# Editing a minibinder against HpxZ

The target was the oxalurate catabolism protein HpxZ.

Target sequence: MNTEEINRPDVLDAVTAAFNRYEQALTGNDIAVLDALFWHDARTVRLGAGENLYGIDEIRAFRAARPSAGLDRTLQNTVITTFGDAFAVCSTEFTRAGTEKIGRQQQTWVKFPSGWRIVAAQVSLMS

Starting binder sequence: NAYEDYTEEQLEEAMDVILLNFERNRDQYSTPESEAAYRRLVELHRRFKAGERSEEFLQEIRDALAWFYDNVGIGKYPG

Predicted structure:
């Protein structure tokens, strides 16, 4: 991959918009948008701070089952990197009111004909 | 209680999700307390499937689910 294909402005802008739409949906508890932004496939993986979810069906059940409380968070040190026109990694730190622990989240995004989708995600807390 | 407003259908779904995740990742969660909570939730799930629906019973489920949320952290960081 040529270095000029990394962070092409148009691709970076599109992924940044998708990342921000995800964050708005998360903090607004918009389960339909969160589901739409995940890849609808048995191979999609989300490794959470308290749960490991394999495939879109488990991710969807998790979103439906979890409490709506405690969704507000503030992001820090967000890094978005795109590689060509169909692959990206989004990384961020986060904090929540009522906890001193720093959270970290990484998402792997792939562009499908229908748009950008998360194909893998991880959330962890620093101890 | 994070589950206070849950409908019966939401409570069933939440029990299914917590049981699946505990069983899959048991080695990471297992303590004497979490194993006892797990056995309690399995029993509540069985009674729910058998048709039990009193308000006192549903509150037992909410309290059992809240224990996992507070002490194991399943569902706590939804990012």

All structures and binding outcomes described here were predicted by computation, and none was measured.

## 1. p.Asn21Lys and p.Gln28His

Both edits fell in the binder's first helix. Asn21 had rested against target Glu51 and hydrogen-bonded to the backbone of target Asn52, while Gln28 had no lasting contact with HpxZ.

The variant ranked far worse than the starting design, which remained the running best. It could not be placed reliably on the target. Losing the Asn21 hydrogen bond was a plausible cause, but the effects of the two edits could not be separated.

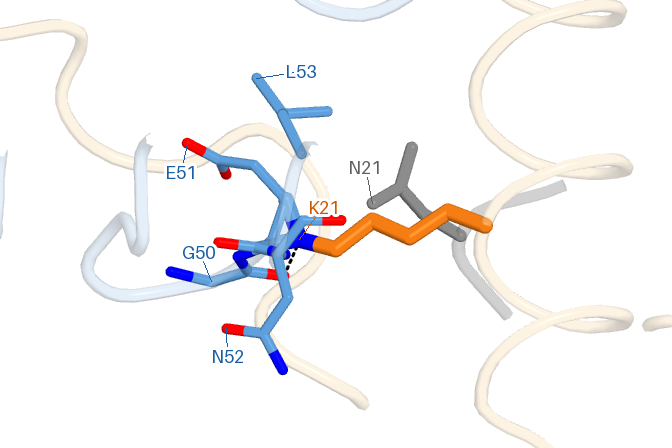
The p.Asn21Lys site, with the old side chain in gray, the new one in orange, and target Gly50, Glu51, Asn52 and Leu53 in blue. These views use one predicted model apiece and draw its polar contacts as dashes; the description keeps to bonds found in a majority of the models.

## 2. p.Tyr3His

Tyr3, in the binder's N-terminal loop, had lain against target Pro67. With histidine there, the design ranked worse.

His3 still met that proline, but binder Val17 lost target Phe62 and Ala65, and the binder's C-terminal tail traded some contacts for others. Aromatic rings stack well on proline, and the smaller ring may have held the binder less firmly in position.

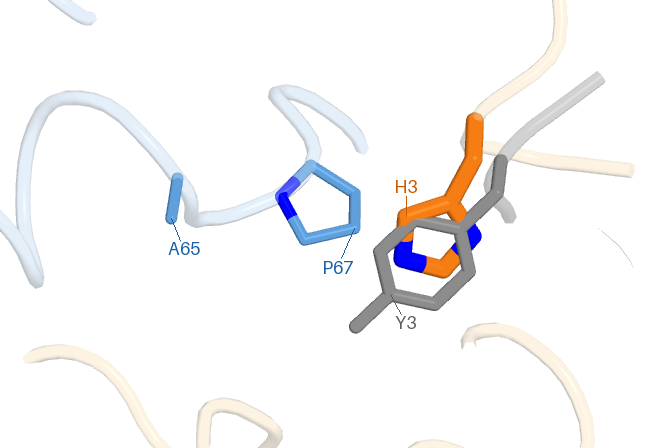
The p.Tyr3His edit beside target Ala65 and Pro67.

## 3. p.Leu20Ile

Leu20, in the binder's first helix, had leaned on target Glu58. Exchanging it for its isomer gave a variant that ranked worse.

Ile20 made no consistent target contact. Binder Asn21 also lost its hold on target Glu51 and Asn52, and binder Val17 left target Phe62. Isoleucine branches closer to the backbone than leucine, so shape probably mattered beyond hydrophobicity alone.

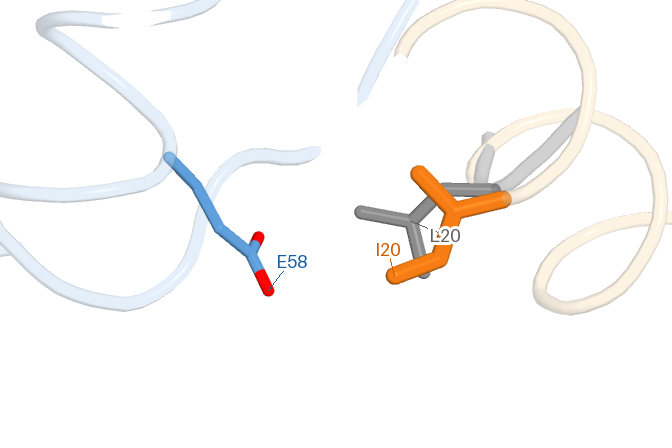
The p.Leu20Ile edit with target Glu58.

## 4. p.Ala14Tyr and p.Tyr29Asn

In the binder's first helix, Ala14 had only grazed target Ala65, and Tyr29 had hydrogen-bonded to the backbone of target Gly50. Together these edits ranked far worse.

No dependable binding arrangement emerged. Tyrosine may have been too bulky at position 14, or asparagine too short to reach the target from position 29, or both.

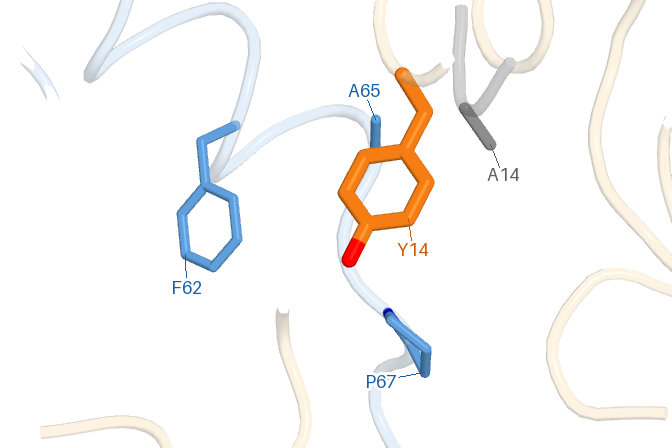
The p.Ala14Tyr edit near target Phe62, Ala65 and Pro67.

## 5. p.Ile74Ser

Ile74, in the binder's tail, had made only glancing contact with target Gly50 and Glu51. The serine variant ranked far worse.

Its position on HpxZ was uncertain, and the faint original contacts did not explain so large a drop. One possibility was that the hydrophobic isoleucine helped hold the tail in shape.

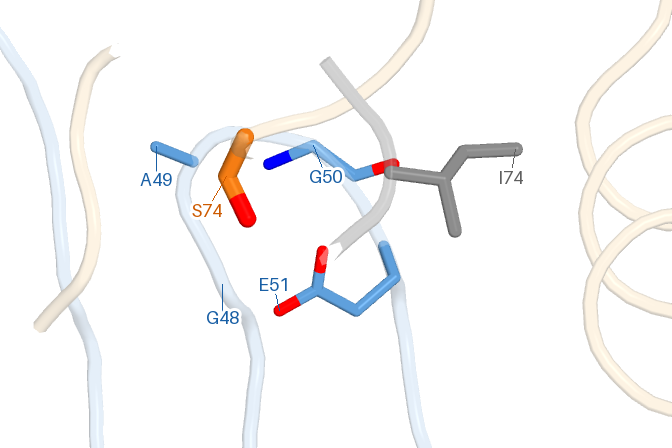
The p.Ile74Ser variant laid onto the earlier design's pose, with target Gly48, Ala49, Gly50 and Glu51.

## 6. p.Asn21Tyr

This edit put an aromatic ring in place of binder Asn21, which had touched target Glu51 and bonded to the backbone of target Asn52. It ranked worse than the running best.

Tyr21 lay against target Glu51 and Leu53, but the hydrogen bond was gone. Binder Val17 also lost target Phe62, and binder Pro78 lost its backbone bond to target Arg46. The ring's packing apparently could not replace a well-placed amide.

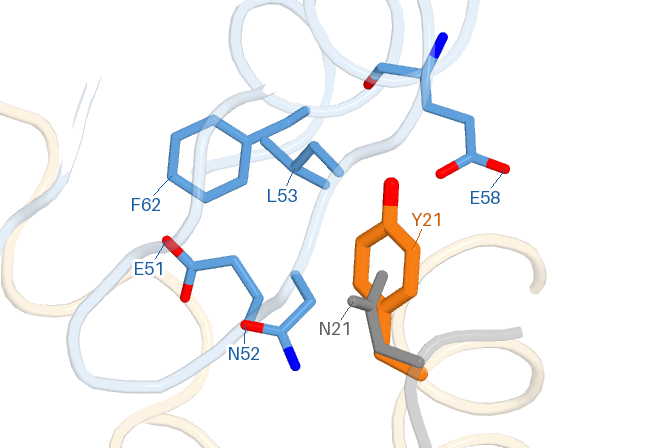
The p.Asn21Tyr edit among target Glu51, Asn52, Leu53, Glu58 and Phe62.

## 7. p.Ala2Glu and p.Arg24Ala

Binder Ala2, in the N-terminal loop, had touched target Pro67. Arg24, in the binder's first helix, had hydrogen-bonded to the target's Asn52 backbone, lain against its Tyr54 and formed a salt bridge with its Glu58.

The pair ranked far worse and yielded no trustworthy complex. Alanine can supply neither the reach nor the charge of arginine, which made that edit a likely contributor, although the new charge at position 2 could also have hurt.

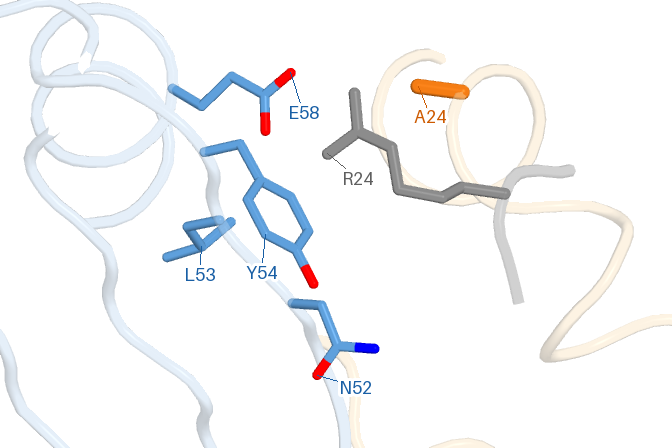
The p.Arg24Ala edit facing target Asn52, Leu53, Tyr54 and Glu58.

## 8. p.Tyr3Leu

Here binder Tyr3, which had rested on target Pro67, became an aliphatic residue. The result ranked far worse.

The prediction did not settle on a clear placement. Since histidine had cost less than leucine, this position seemed to prefer a flat ring against the proline over a merely hydrophobic side chain.

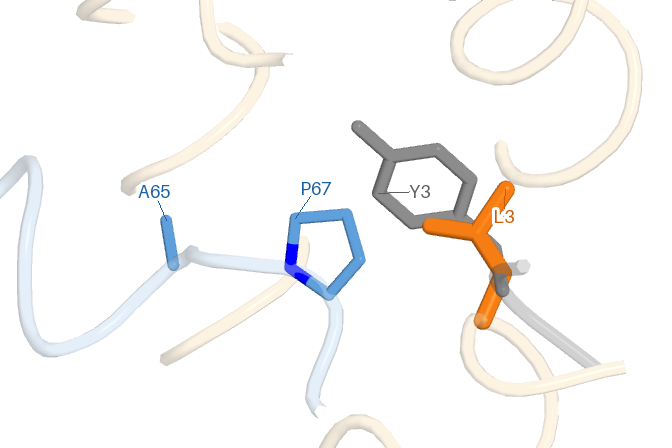
The p.Tyr3Leu edit next to target Ala65 and Pro67.

## 9. p.Tyr69Val and p.Pro78Trp

Tyr69, in the binder's third helix, had contacted target Pro67. Pro78, in its tail, had nestled among target Leu26, Arg66 and Leu71, with backbone hydrogen bonds to target Arg46 and Arg63.

This variant ranked far worse, with no convincing fit to the target. Tryptophan may have overfilled the space around the tail, and valine removed a ring from beside target Pro67. Neither edit was tested alone.

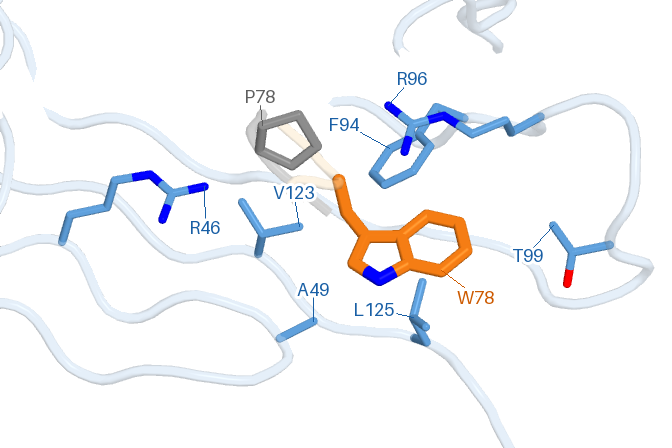
The p.Pro78Trp edit with target residues including Arg46, Phe94, Arg96 and Leu125.

## 10. p.Tyr6Phe and p.Asn25Tyr

Tyr6, in the binder's N-terminal loop, had hydrogen-bonded to the backbone of target Ala65 and Arg66 while touching target Ala65 and Pro67. Binder Asn25, in the first helix, had hydrogen-bonded to target Asn52. The double edit ranked worse.

Both new rings lay against the same stretches of the target, but without those bonds. Binder Arg24, Lys76 and Tyr77 also lost target Tyr54, Arg96 and Phe94, respectively, while binder Pro78 gained target Arg96. Either edit could have caused the decline.

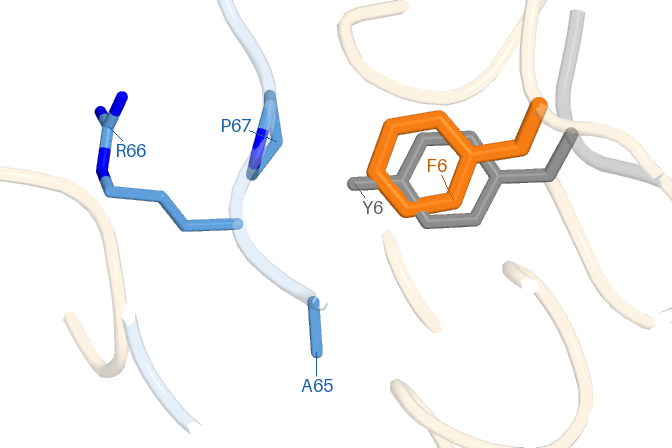
The p.Tyr6Phe edit alongside target Ala65, Arg66 and Pro67.

## 11. p.Asn21His

Histidine replaced binder Asn21, the partner of target Glu51 and the target Asn52 backbone. Against the running best, still the starting design, it ranked worse.

His21 only brushed those residues. Binder Arg24 lost target Asn52 and Tyr54, and binder Val17 lost target Phe62. Histidine can form hydrogen bonds, but its rigid ring probably could not adopt the geometry this site required.

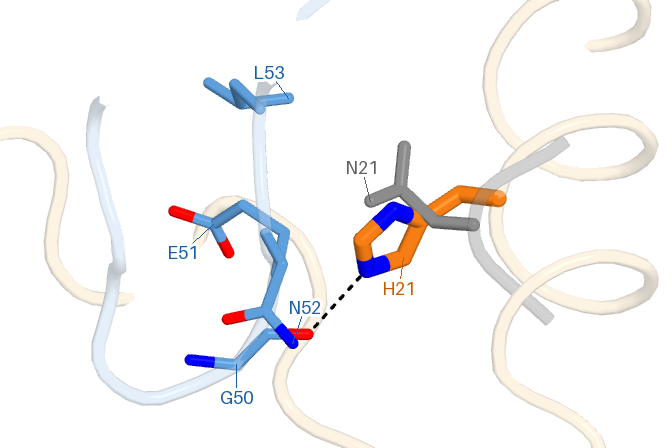
The p.Asn21His edit with target Gly50, Glu51, Asn52 and Leu53.

## 12. p.Tyr6Glu and p.Asn21Gln

Binder Tyr6 had engaged target Ala65 through Pro67 by packing and hydrogen bonding. Binder Asn21 had met target Glu51 and bonded to the target Asn52 backbone. The variant ranked far better and became the running best, so both edits were carried forward.

Gln21 preserved the asparagine's interactions, whereas Glu6 merely skimmed target Arg66, Pro67 and Ser68. Binder Val17, Pro78 and Gly79 lost their links to target Phe62, Arg46 and Arg63, respectively, so the contacts did not explain the gain. The longer amide may have bonded with less strain, or glutamate may have benefited from the positive charge of target Arg66, but neither edit could be credited alone.

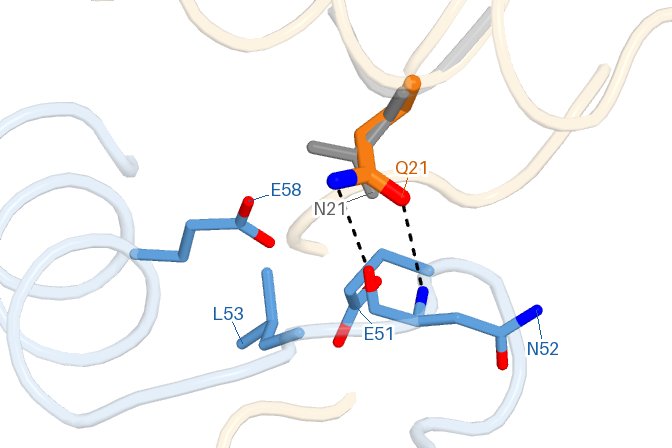
The p.Asn21Gln edit beside target Glu51, Asn52, Leu53 and Glu58.

## 13. p.Lys76Leu

Lys76, in the binder's tail, had used its backbone to hydrogen-bond to target Arg96. The leucine variant ranked about the same as the running best and was not retained.

Leu76 made the same bond. An interaction made through the main chain can survive a change of side chain, which likely explained the tolerance.

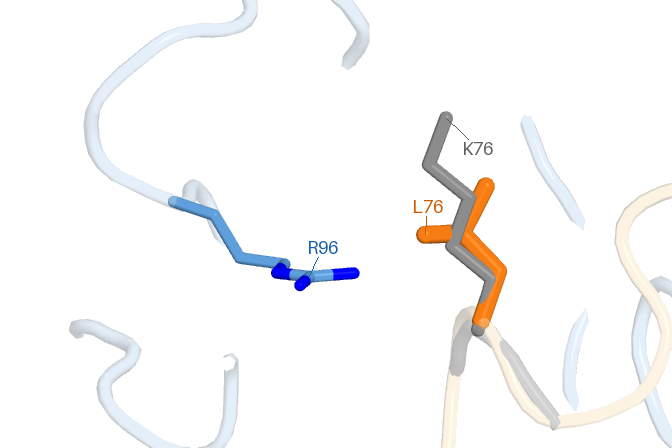
The p.Lys76Leu edit with target Arg96.

## 14. p.Arg24Pro

Proline replaced binder Arg24, which had reached from the first helix to target Asn52, Tyr54 and Glu58. The design ranked far worse.

No reliable complex was predicted. Like alanine in variant 7, proline could not reproduce the arginine's hydrogen bond or salt bridge, a probable reason for the drop. It may also have distorted the helix.

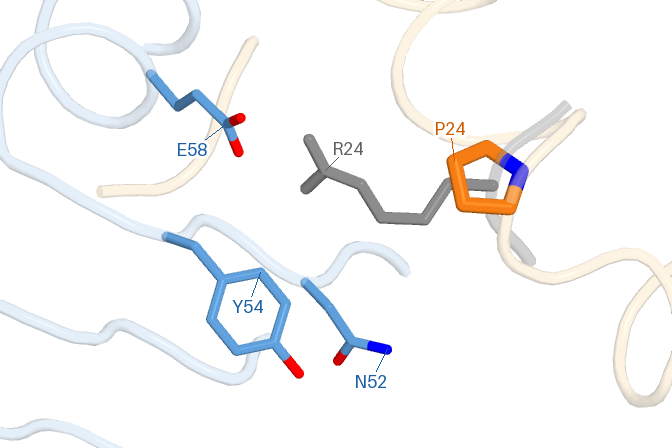
The p.Arg24Pro variant laid onto the earlier design's pose, with target Asn52, Tyr54 and Glu58.

## 15. p.Val72Ala and p.Pro78Phe

Val72, in the binder's third helix, had lacked a regular target partner. Binder Pro78 had sat among target Leu26, Arg66 and Leu71, its backbone bonded to target Arg63. The combination ranked far worse.

Ala72 grazed target Gly50. Phe78 contacted target Arg46, Phe62, Arg63, Arg66 and Leu71 and made a backbone bond to target Arg96, but neighboring binder Tyr77 lost target Arg46, Phe94 and Arg96. The large ring may have displaced the tail, consistent with variant 9, though a cost from shrinking Val72 could not be excluded.

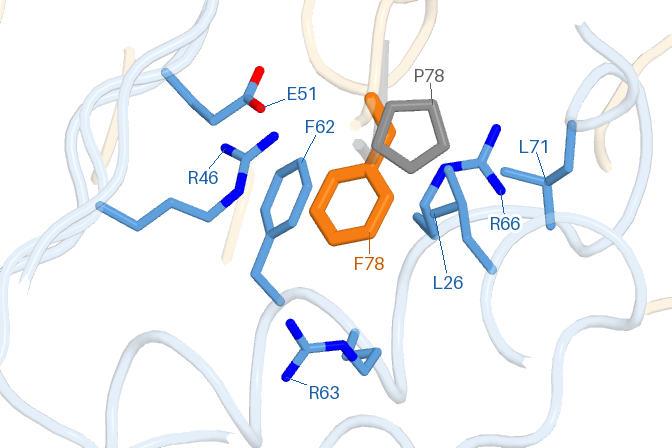
The p.Pro78Phe edit amid target residues including Leu26, Arg46, Phe62, Arg63, Arg66 and Leu71.

## 16. p.Gly75Trp and p.Gly79Asn

These glycines in the binder's tail had made backbone hydrogen bonds, Gly75 to target Glu51 and Arg66, and the terminal Gly79 to target Tyr22, Arg46 and Gln105. With both replaced, the variant ranked far worse.

Trp75 exchanged its bonds for packing against target Phe62, Ala65, Arg66 and Pro67. Asn79 bonded through its backbone to target Arg46 and Arg63 and touched target Val123. Binder Tyr77 lost the same partners as in variant 15. Glycine's small size and flexibility were probably needed at one or both positions to seat the tail.

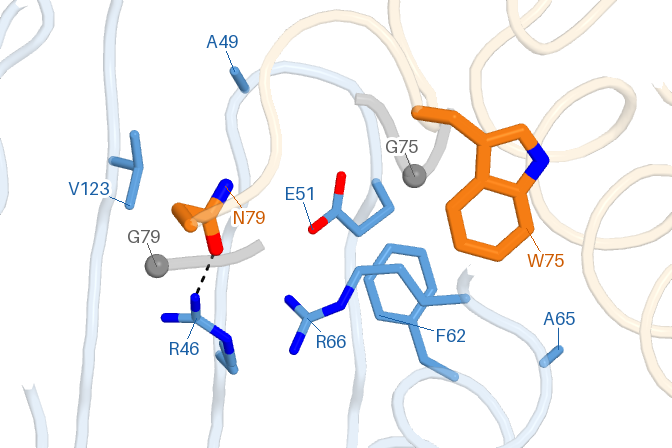
The p.Gly79Asn and p.Gly75Trp edits with target residues including Arg46, Glu51, Phe62, Arg66 and Val123.

## 17. p.Glu13Ile

Glu13, in the binder's first helix, had rested against target Ala65. Isoleucine ranked better, and this variant became the running best.

Ile13 covered both Ala61 and Ala65 of the target. Binder Gln10 gained a hydrogen bond to the backbone of target Ala64, while binder Val17 gave up target Ala65. Alanines one helical turn apart offer a small nonpolar patch, which likely suited isoleucine better than a charged glutamate.

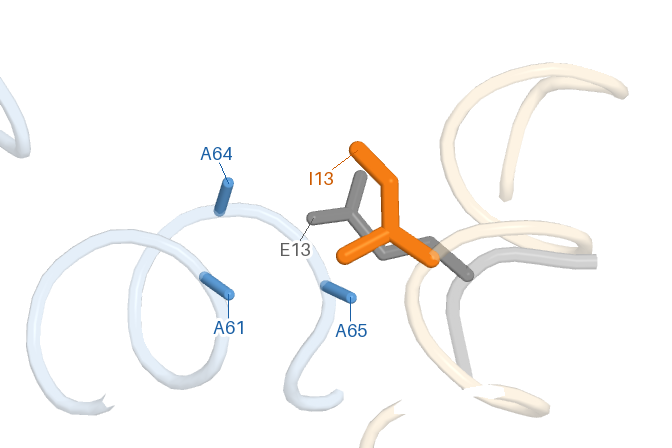
The p.Glu13Ile edit opposite target Ala61, Ala64 and Ala65.

## 18. p.Leu20Lys

This edit placed a positive charge where binder Leu20 had lain against target Glu58. It ranked worse, and leucine was kept.

Lys20 formed a salt bridge with that glutamate, and no other contacts changed. An exposed ion pair often repays little of the cost of shedding water, and binder Arg24 already paired with the same residue. Taken with the isoleucine result, this suggested that leucine's particular fit was worth more.

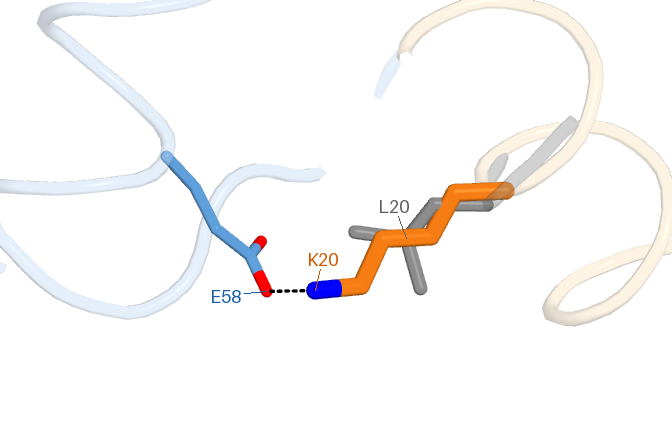
The p.Leu20Lys edit beside target Glu58.

## The overall best design

Variant 17 was the best overall. It carried p.Tyr6Glu, p.Glu13Ile and p.Asn21Gln, ranked far better than the start, and had a confidently predicted interface.

Final binder sequence: NAYEDETEEQLEIAMDVILLQFERNRDQYSTPESEAAYRRLVELHRRFKAGERSEEFLQEIRDALAWFYDNVGIGKYPG

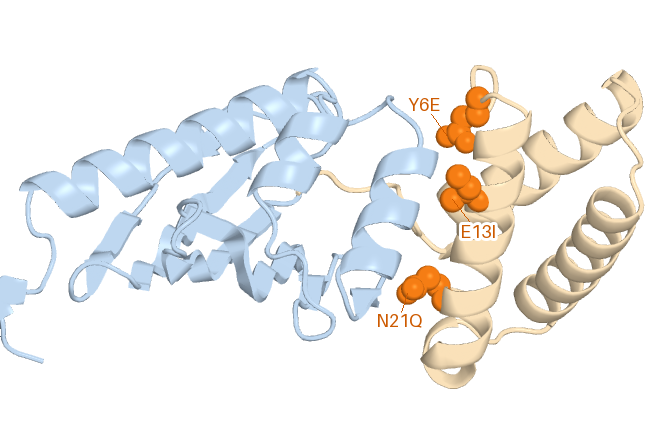
The whole final complex, with the target in pale blue, the binder in pale orange, and side chains that differ from the start as orange spheres.

## What HpxZ wanted from a binder

Along the binder's first helix, the predictions favored nonpolar side chains facing the target's helix: Ile13 and Val17 against target Ala61, Phe62 and Ala65, and Leu20 against target Glu58. Farther along, they favored polar groups able to reach the target's backbone. Binder position 21 did best with an amide bonded to target Asn52, glutamine in the best design, and position 24 with an arginine spanning target Asn52, Tyr54 and Glu58. Binder Asn25 and Tyr29 added hydrogen bonds, though neither was edited alone.

Around target Pro67, the best design kept binder Ala2, Tyr3 and Tyr69, with the clearest evidence for tyrosine at position 3. A ring at binder position 6 was dispensable, at least alongside Gln21.

In the binder's tail, the predictions favored keeping Ile74, Tyr77's packing, and the compact Gly75, Pro78 and Gly79. This segment hydrogen-bonded through its backbone to an arginine-rich part of HpxZ, and position 76 accepted leucine as readily as lysine.

The predictions disfavored rings at binder position 21, isoleucine or lysine at 20, serine at 74, and removal of Arg24. Larger side chains at 75, 78 and 79 also looked unfavorable, although that evidence came only from paired edits.